The target is emfourin, a protealysin inhibitor from Pseudomonas. Its binding site spans a helical face rich in basic side chains, nearby strands, and loops that carry several hydrophobic residues.

Target sequence: MYIELSQTGGIGYFPGLSKPVTLDADLLTEAKQAELRLLIDAARFFDLAESIGTPAPGAADYQYITLKIVDGERQHTVRGLVPVENEPLRKLIQSTREYLRAAHAVSKKQGG

The starting design is a 75-residue minibinder with three helices: SEKEEKKLIKEFKKARKYYQKRFDRLSDQHIDDFKDIIVAINDLLDDPRISKELRKEALEAKKFFEELIEKLKAR

Computed backbone of the complex, before any changes:
Amino acid sequence: MYIELSQTGGIGYFPGLSKPVTLDADLLTEAKQAELRLLIDAARFFDLAESIGTPAPGAADYQYITLKIVDGERQHTVRGLVPVENEPLRKLIQSTREYLRAAHAVSKKQGG
Amino acid sequence: SEKEEKKLIKEFKKARKYYQKRFDRLSDQHIDDFKDIIVAINDLLDDPRISKELRKEALEAKKFFEELIEKLKAR
């Protein structure tokens, strides 16, 4: 299973933050994999609409977070307006970002 | 390149002004944005080839975002 996360819109002063980043969940501990699967199930992620939330007309600084999950033969992509109000989806996004930062830190120690 | 460094310095200064002006609109969901920005800044700081000017601006931006996270956690 892998999870791809990206952000679009808002104040993009750091272009590297707009680039999609991928989490290989198979490299996580069993406990972390179980947490992600619980959050995916709680959000009903594969049944969610592809776009969630509608910006106010004329809003100029709205931001989207896009999450793509590939689990075996199933894949789905959800684009959510920030702030994300669906709580299981919000927690899924937060855990994914935490694990991405942790994986980046390990990569830096092992050779940058 | 010198052009890319000058652009980054300008972007650091703009980002600080933007978030300082809008602190009351920020939420706990923005903390992950700032943590990801700090990771990108640390990657930049790990490059010994950047100029002293860019290194100074990156350190100031890092401190700004670290303080912003702490202020959000405290309210």

All structures and binding outcomes described here come from computational prediction, and none has been measured. In the starting model, binder helix 2 runs along the target helix bearing R97, R101, H104 and K108, while helix 1 lies against the target loop around F14. Each mutant is compared with the parent sequence, meaning the best design up to that point.

If we introduce K14L in binder helix 1, predicted binding holds steady. Neither the lysine nor the leucine keeps a stable contact with the target, so the added hydrophobic surface appears to have no partner. The parent sequence is retained.

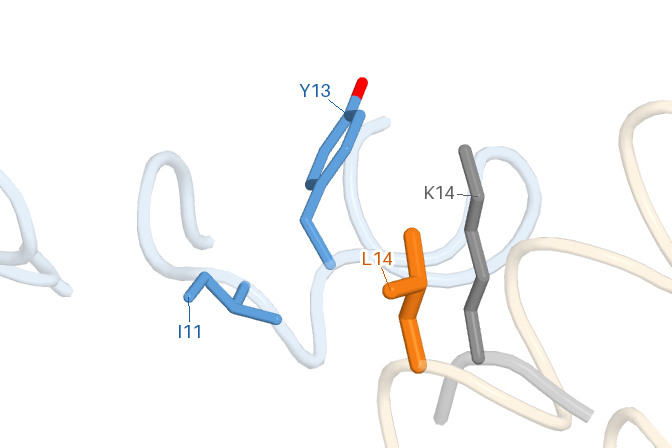
Close-up of K14L with target I11 and Y13, showing the old side chain in gray, the new one in orange and the target's residues in blue. Only one of the repeated predictions is pictured each time, with dashes for its possible hydrogen bonds; the text counts only contacts that most of the models share.

The predicted outcome of D32S, in helix 2, is a loss of target engagement. Binder D32 forms a salt bridge with target R101, packs against R97 and hydrogen bonds to R97 through its backbone. Serine is shorter and uncharged, and the mutant cannot be placed on the target with confidence. The missing charge is a plausible cause, and the change is discarded.

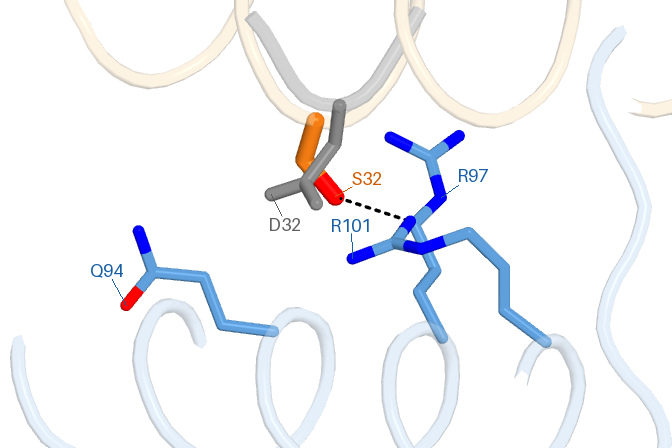
The binder change D32S with target Q94, R97 and R101.

With D43E, further along helix 2, the binder likely ranks below the parent sequence. The aspartate hydrogen bonds to target H104 and pairs with K108, whereas the glutamate mutant has no reliable bound model. Because the charge is conserved, the result suggests that one extra methylene puts the carboxylate out of register with these partners. D43 stays.

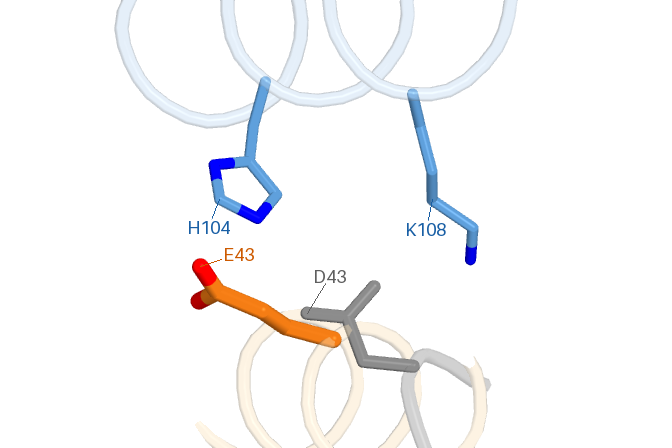
The binder change D43E with target H104 and K108.

Introducing V39W in helix 2 gives much looser predicted binding. The valine rests against target R101 and H104, where the two helices meet. No dependable binding arrangement emerges with tryptophan, possibly because its large indole ring cannot fit between them. The change is dropped.

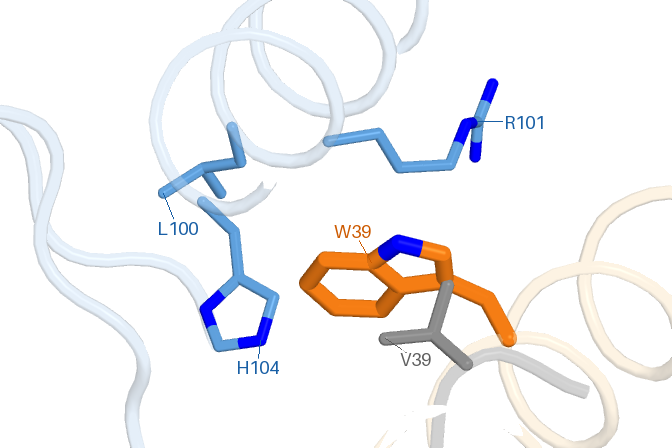
The binder change V39W with target L100, R101 and H104.

For E11M, in helix 1, the computed outcome is a large improvement in engagement. The glutamate only grazes target Y13, F14 and P15, while methionine packs against F14 and P15. A flexible, nonpolar side chain probably suits these rings better than a carboxylate, which is costly to remove from water.

The interface also adjusts elsewhere. Binder D33 and I37 now touch target I11, D33 gains a hydrogen bond to target Q63, and binder Y18 loses its contact with I11. Some of the benefit may come from this resettling. The E11M mutant becomes the parent sequence.

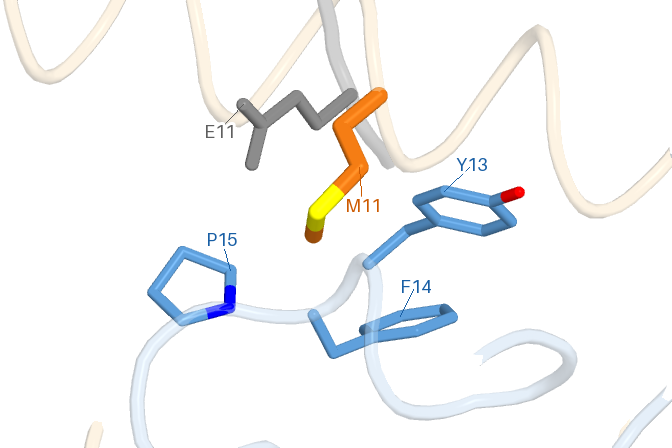
The binder change E11M with target Y13, F14 and P15.

With D36Q, in the middle of helix 2, the binder is expected to rank far below the parent sequence. The aspartate forms salt bridges with target R97 and R101. Glutamine can hydrogen bond but offers the arginines no countercharge, which may be why the mutant has no well-defined placement. D36 is kept.

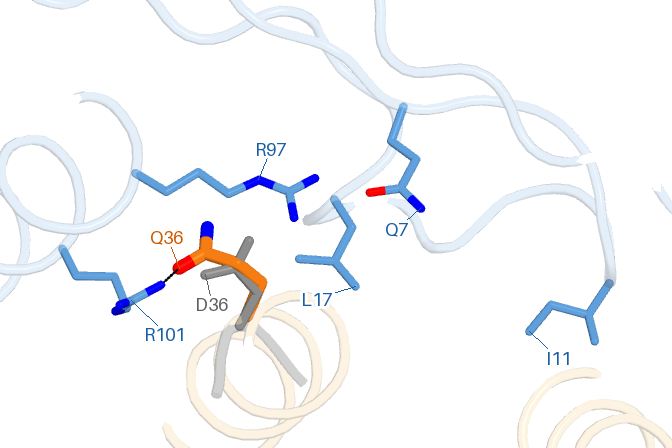
The binder change D36Q with target Q7, I11, L17, R97 and R101.

If we introduce D33N, one turn earlier, predicted binding becomes much looser. Binder D33 packs against target I11, hydrogen bonds to Q63 and forms a salt bridge with R97. Asparagine gives these up to pack and hydrogen bond with target Q7. New contacts from binder Y18, R22 and Q29 to target G10, D61 and V84, respectively, do not compensate. Since the side chains are nearly the same shape, charge is the likely difference, and the change is rejected.

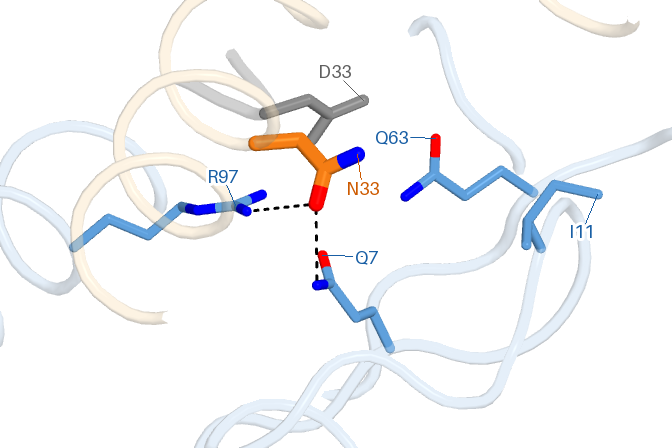
The binder change D33N with target Q7, I11, Q63 and R97.

The modelled outcome of L8N, in helix 1, is essentially unchanged engagement. Leucine packs against target P15, which asparagine merely brushes, and the hydrogen bond from binder D33 to target Q63 also disappears. Neither contact seems essential on this evidence. The parent sequence keeps L8.

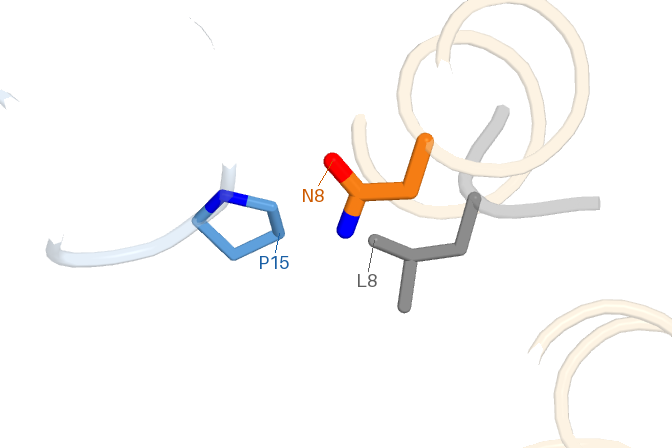
The binder change L8N with target P15.

With E57H, in helix 3, the binder likely ranks alongside the parent sequence. Neither residue makes a lasting contact with the target, consistent with a position outside the interface. The change is not carried forward.

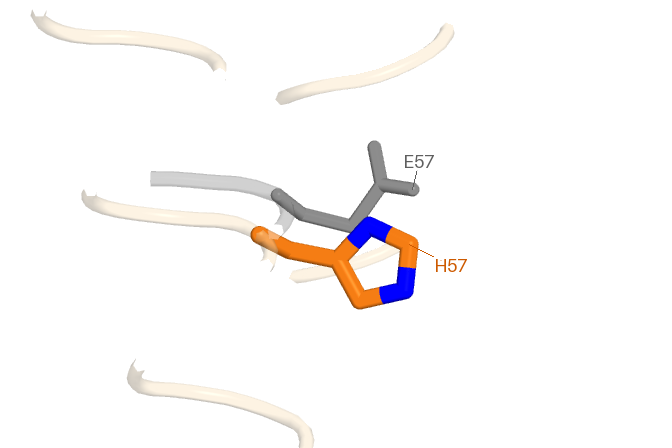
The binder change E57H, with no target residue close enough to be drawn.

Introducing A40V in helix 2 leads to tighter predicted binding. Both alanine and valine pack against target L17, but the added methyl groups of valine probably fill the space beside this leucine more completely. Binder D36 also comes into contact with L17, while binder F65 loses its contact with target F14. The parent sequence now carries E11M + A40V.

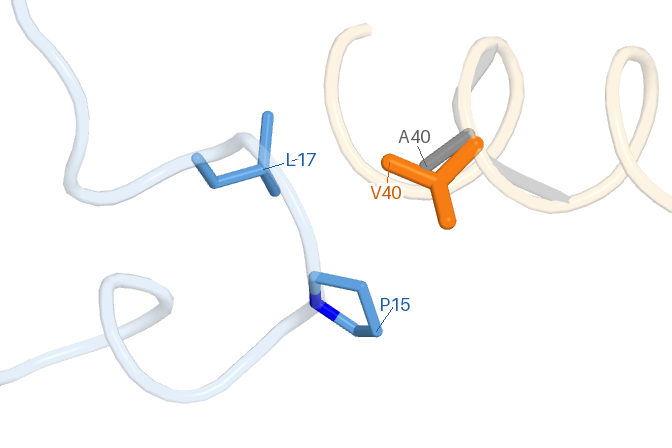
The binder change A40V with target P15 and L17.

For Q29L, toward the start of helix 2, the predicted outcome is a loss of engagement. Glutamine packs against target P83 and R90 and hydrogen bonds to the backbone of V84. Leucine touches only R90, which suggests that this shorter, branched side chain does not reach the target loop. Q29 is retained.

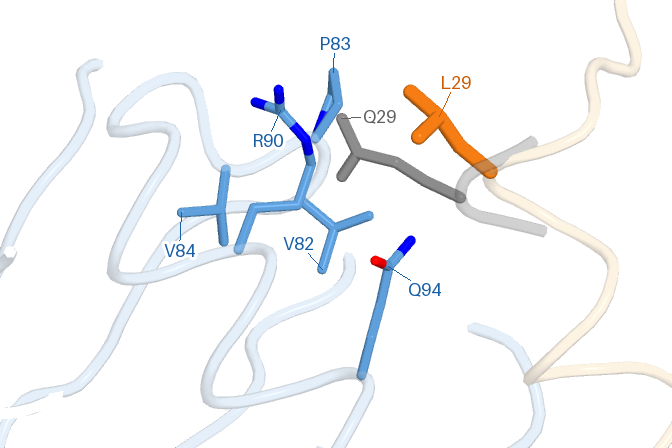
The binder change Q29L with target V82, P83, V84, R90 and Q94.

With M11F, the binder is expected to rank below the parent sequence. In the current parent, binder M11 lies across target Y13, F14 and P15. Phenylalanine keeps only P15, and binder A15 loses its contact with target F14. The rigid ring apparently follows the loop less closely than methionine does, and the change is discarded.

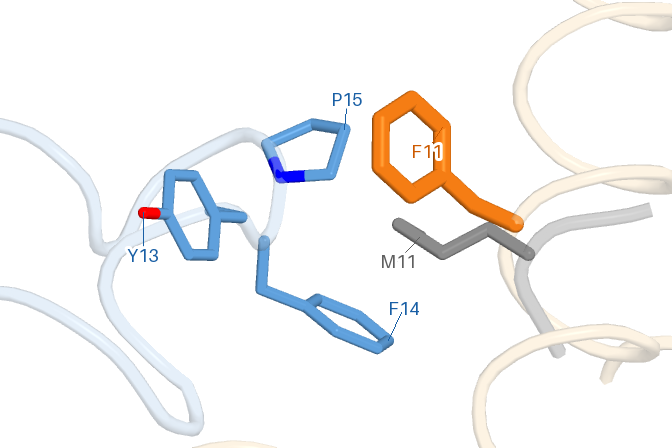
The binder change M11F with target Y13, F14 and P15.

If we introduce M11W instead, the model gives much looser binding. Tryptophan packs against target I11 and F14 and hydrogen bonds to the backbone of G12, but it leaves Y13 and P15. Binder L8, Y18 and D33 pick up contacts with target F14, I11 and Q7, respectively, while binder A15, D33 and D36 lose their packing against F14, I11 and L17. The bulky ring seems to shift the interface into a poorer fit, so M11 stays.

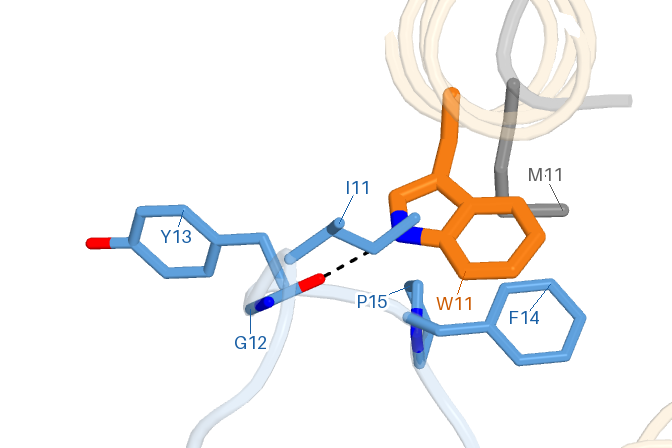
The binder change M11W with target I11, G12, Y13, F14 and P15.

The computed outcome of Q29M is no appreciable difference in engagement. Methionine cannot reproduce the glutamine's hydrogen bond to the target V84 backbone, but it packs against V82, P83, V84 and R90. Broader nonpolar contact may offset the lost bond. The parent sequence is unchanged.

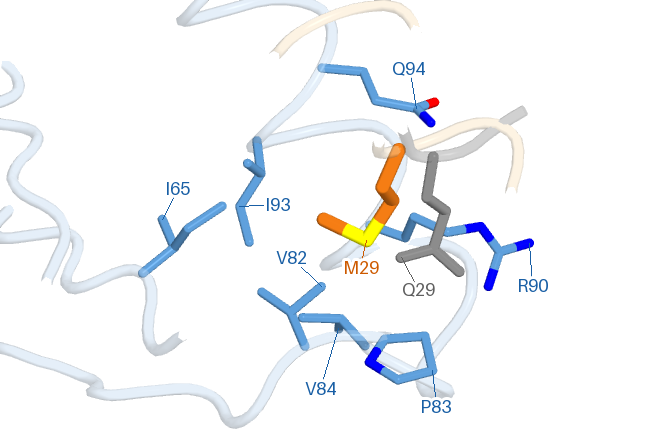
The binder change Q29M with target V82, P83, V84 and R90.

With D46E, at the far end of helix 2, the binder likely ranks level with the parent sequence. The aspartate pairs with target K108 in the starting design but scarcely reaches it in the current parent, and the longer glutamate restores the salt bridge. A peripheral ion pair may be worth little, particularly when binder D43 already engages that lysine. The change is not adopted.

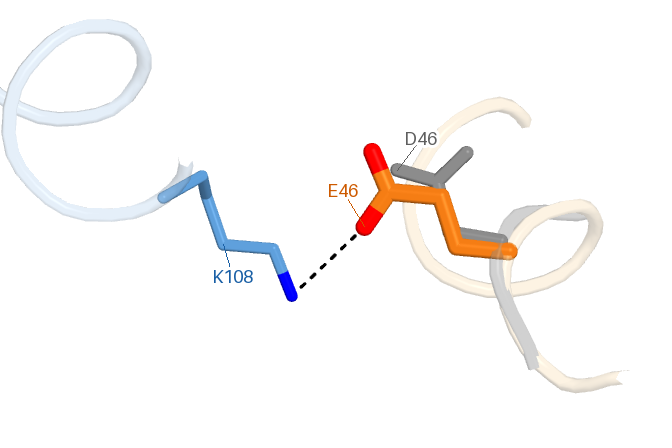
The binder change D46E with target K108.

Introducing D32Y results in much looser predicted binding. The aspartate packs against target R97 and pairs with R101, whereas tyrosine packs against Q94 and R97 and has no salt bridge. Both a small and a large neutral residue have now fared worse here, which points to the charge as the useful feature. D32 is kept.

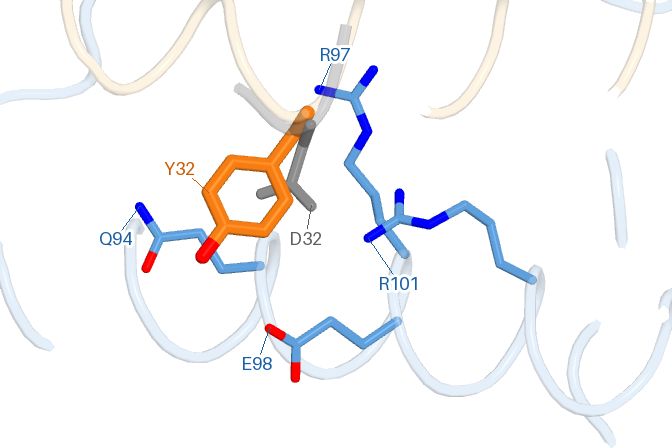
The binder change D32Y with target Q94, R97, E98 and R101.

For Q29Y, the predicted effect on engagement is negligible. Tyrosine keeps the packing against target P83 and R90 without the hydrogen bond to the V84 backbone. Glutamine, methionine and tyrosine all reach P83 and leucine does not, so contact with this loop may matter more than the hydrogen bond itself. The parent sequence retains Q29.

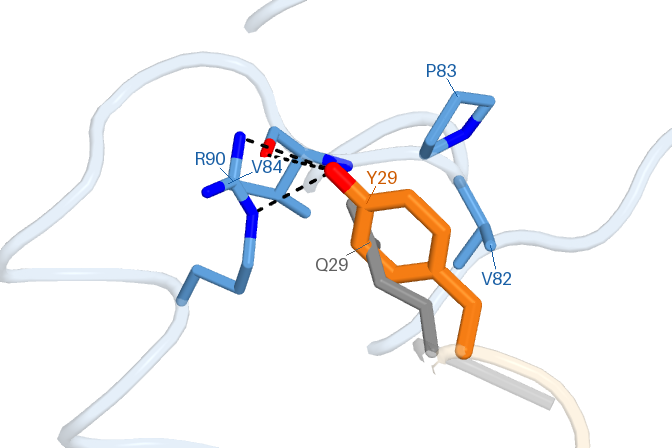
The binder change Q29Y with target V82, P83, V84 and R90.

With D33T, the binder is expected to rank far below the parent sequence. Threonine hydrogen bonds to target Q7, Q63 and R97 and packs against Q63, but it loses the aspartate's salt bridge to R97 and its contact with I11. Binder Y18 trades a hydrogen bond to target D61 for packing against G10 and I11, and binder Y19 also meets I11. Meanwhile, binder I37 and V40 lose their contacts with target I11 and L17. As with asparagine, neutral hydrogen bonds appear to be a poor substitute for the charge, and the change is rejected.

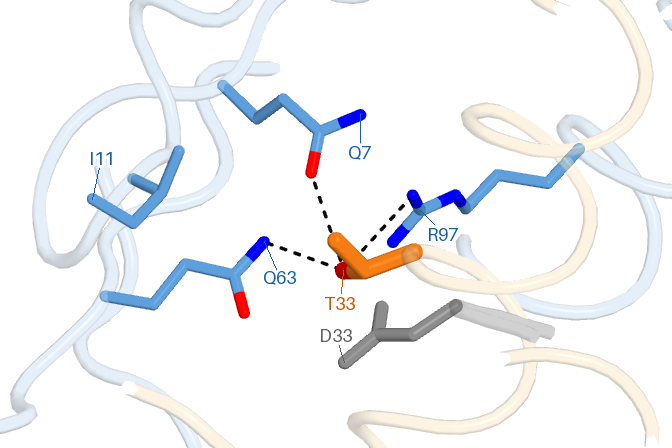
The binder change D33T with target Q7, I11, Q63 and R97.

If we introduce D36Y, predicted binding is much looser. In the current parent, the aspartate packs against target L17 as well as pairing with R97 and R101. The tyrosine mutant has no credible bound arrangement. It shares the loss of charge with D36Q, making that the simplest explanation, although the ring may also crowd the site. D36 stays.

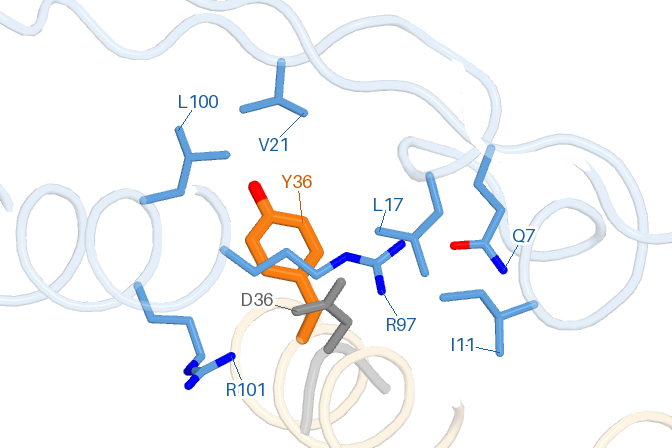
The binder change D36Y with target I11, L17, R97 and R101.

The best design overall is E11M + A40V. It is predicted to bind far better than the starting design, and its interface is modelled with confidence.

Final sequence: SEKEEKKLIKMFKKARKYYQKRFDRLSDQHIDDFKDIIVVINDLLDDPRISKELRKEALEAKKFFEELIEKLKAR

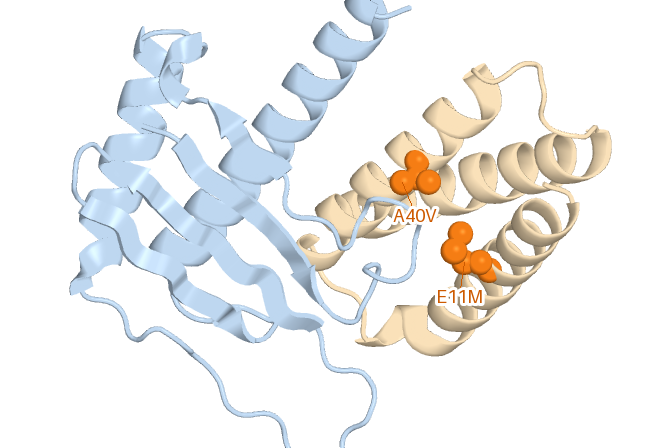
The final complex, with the target in pale blue, the binder in pale orange and the side chains changed by E11M + A40V as orange spheres.

Against this target, the predictions favor a binder that presents acidic residues to the basic helix and closely fitting nonpolar residues to the adjacent loop. Binder D32, D33 and D36 engage target R97 and R101, and every neutral replacement tested lowers predicted binding, even when it makes new contacts. Binder D43 serves target H104 and K108, where aspartate is preferred to the longer glutamate.

On the nonpolar side, the models favor flexible methionine at binder position 11, against target Y13, F14 and P15, and valine over alanine at position 40, against L17. Binder F12, A15 and I37 also pack against target F14, although their importance is untested. Binder position 29 accepts glutamine, methionine or tyrosine, all of which reach target P83 and R90, and the changes tried at binder positions 8, 14, 46 and 57 make little difference. The predictions argue against neutralizing the central aspartates, lengthening D43, placing leucine at position 29, and introducing aromatic bulk at position 11 or tryptophan at position 39.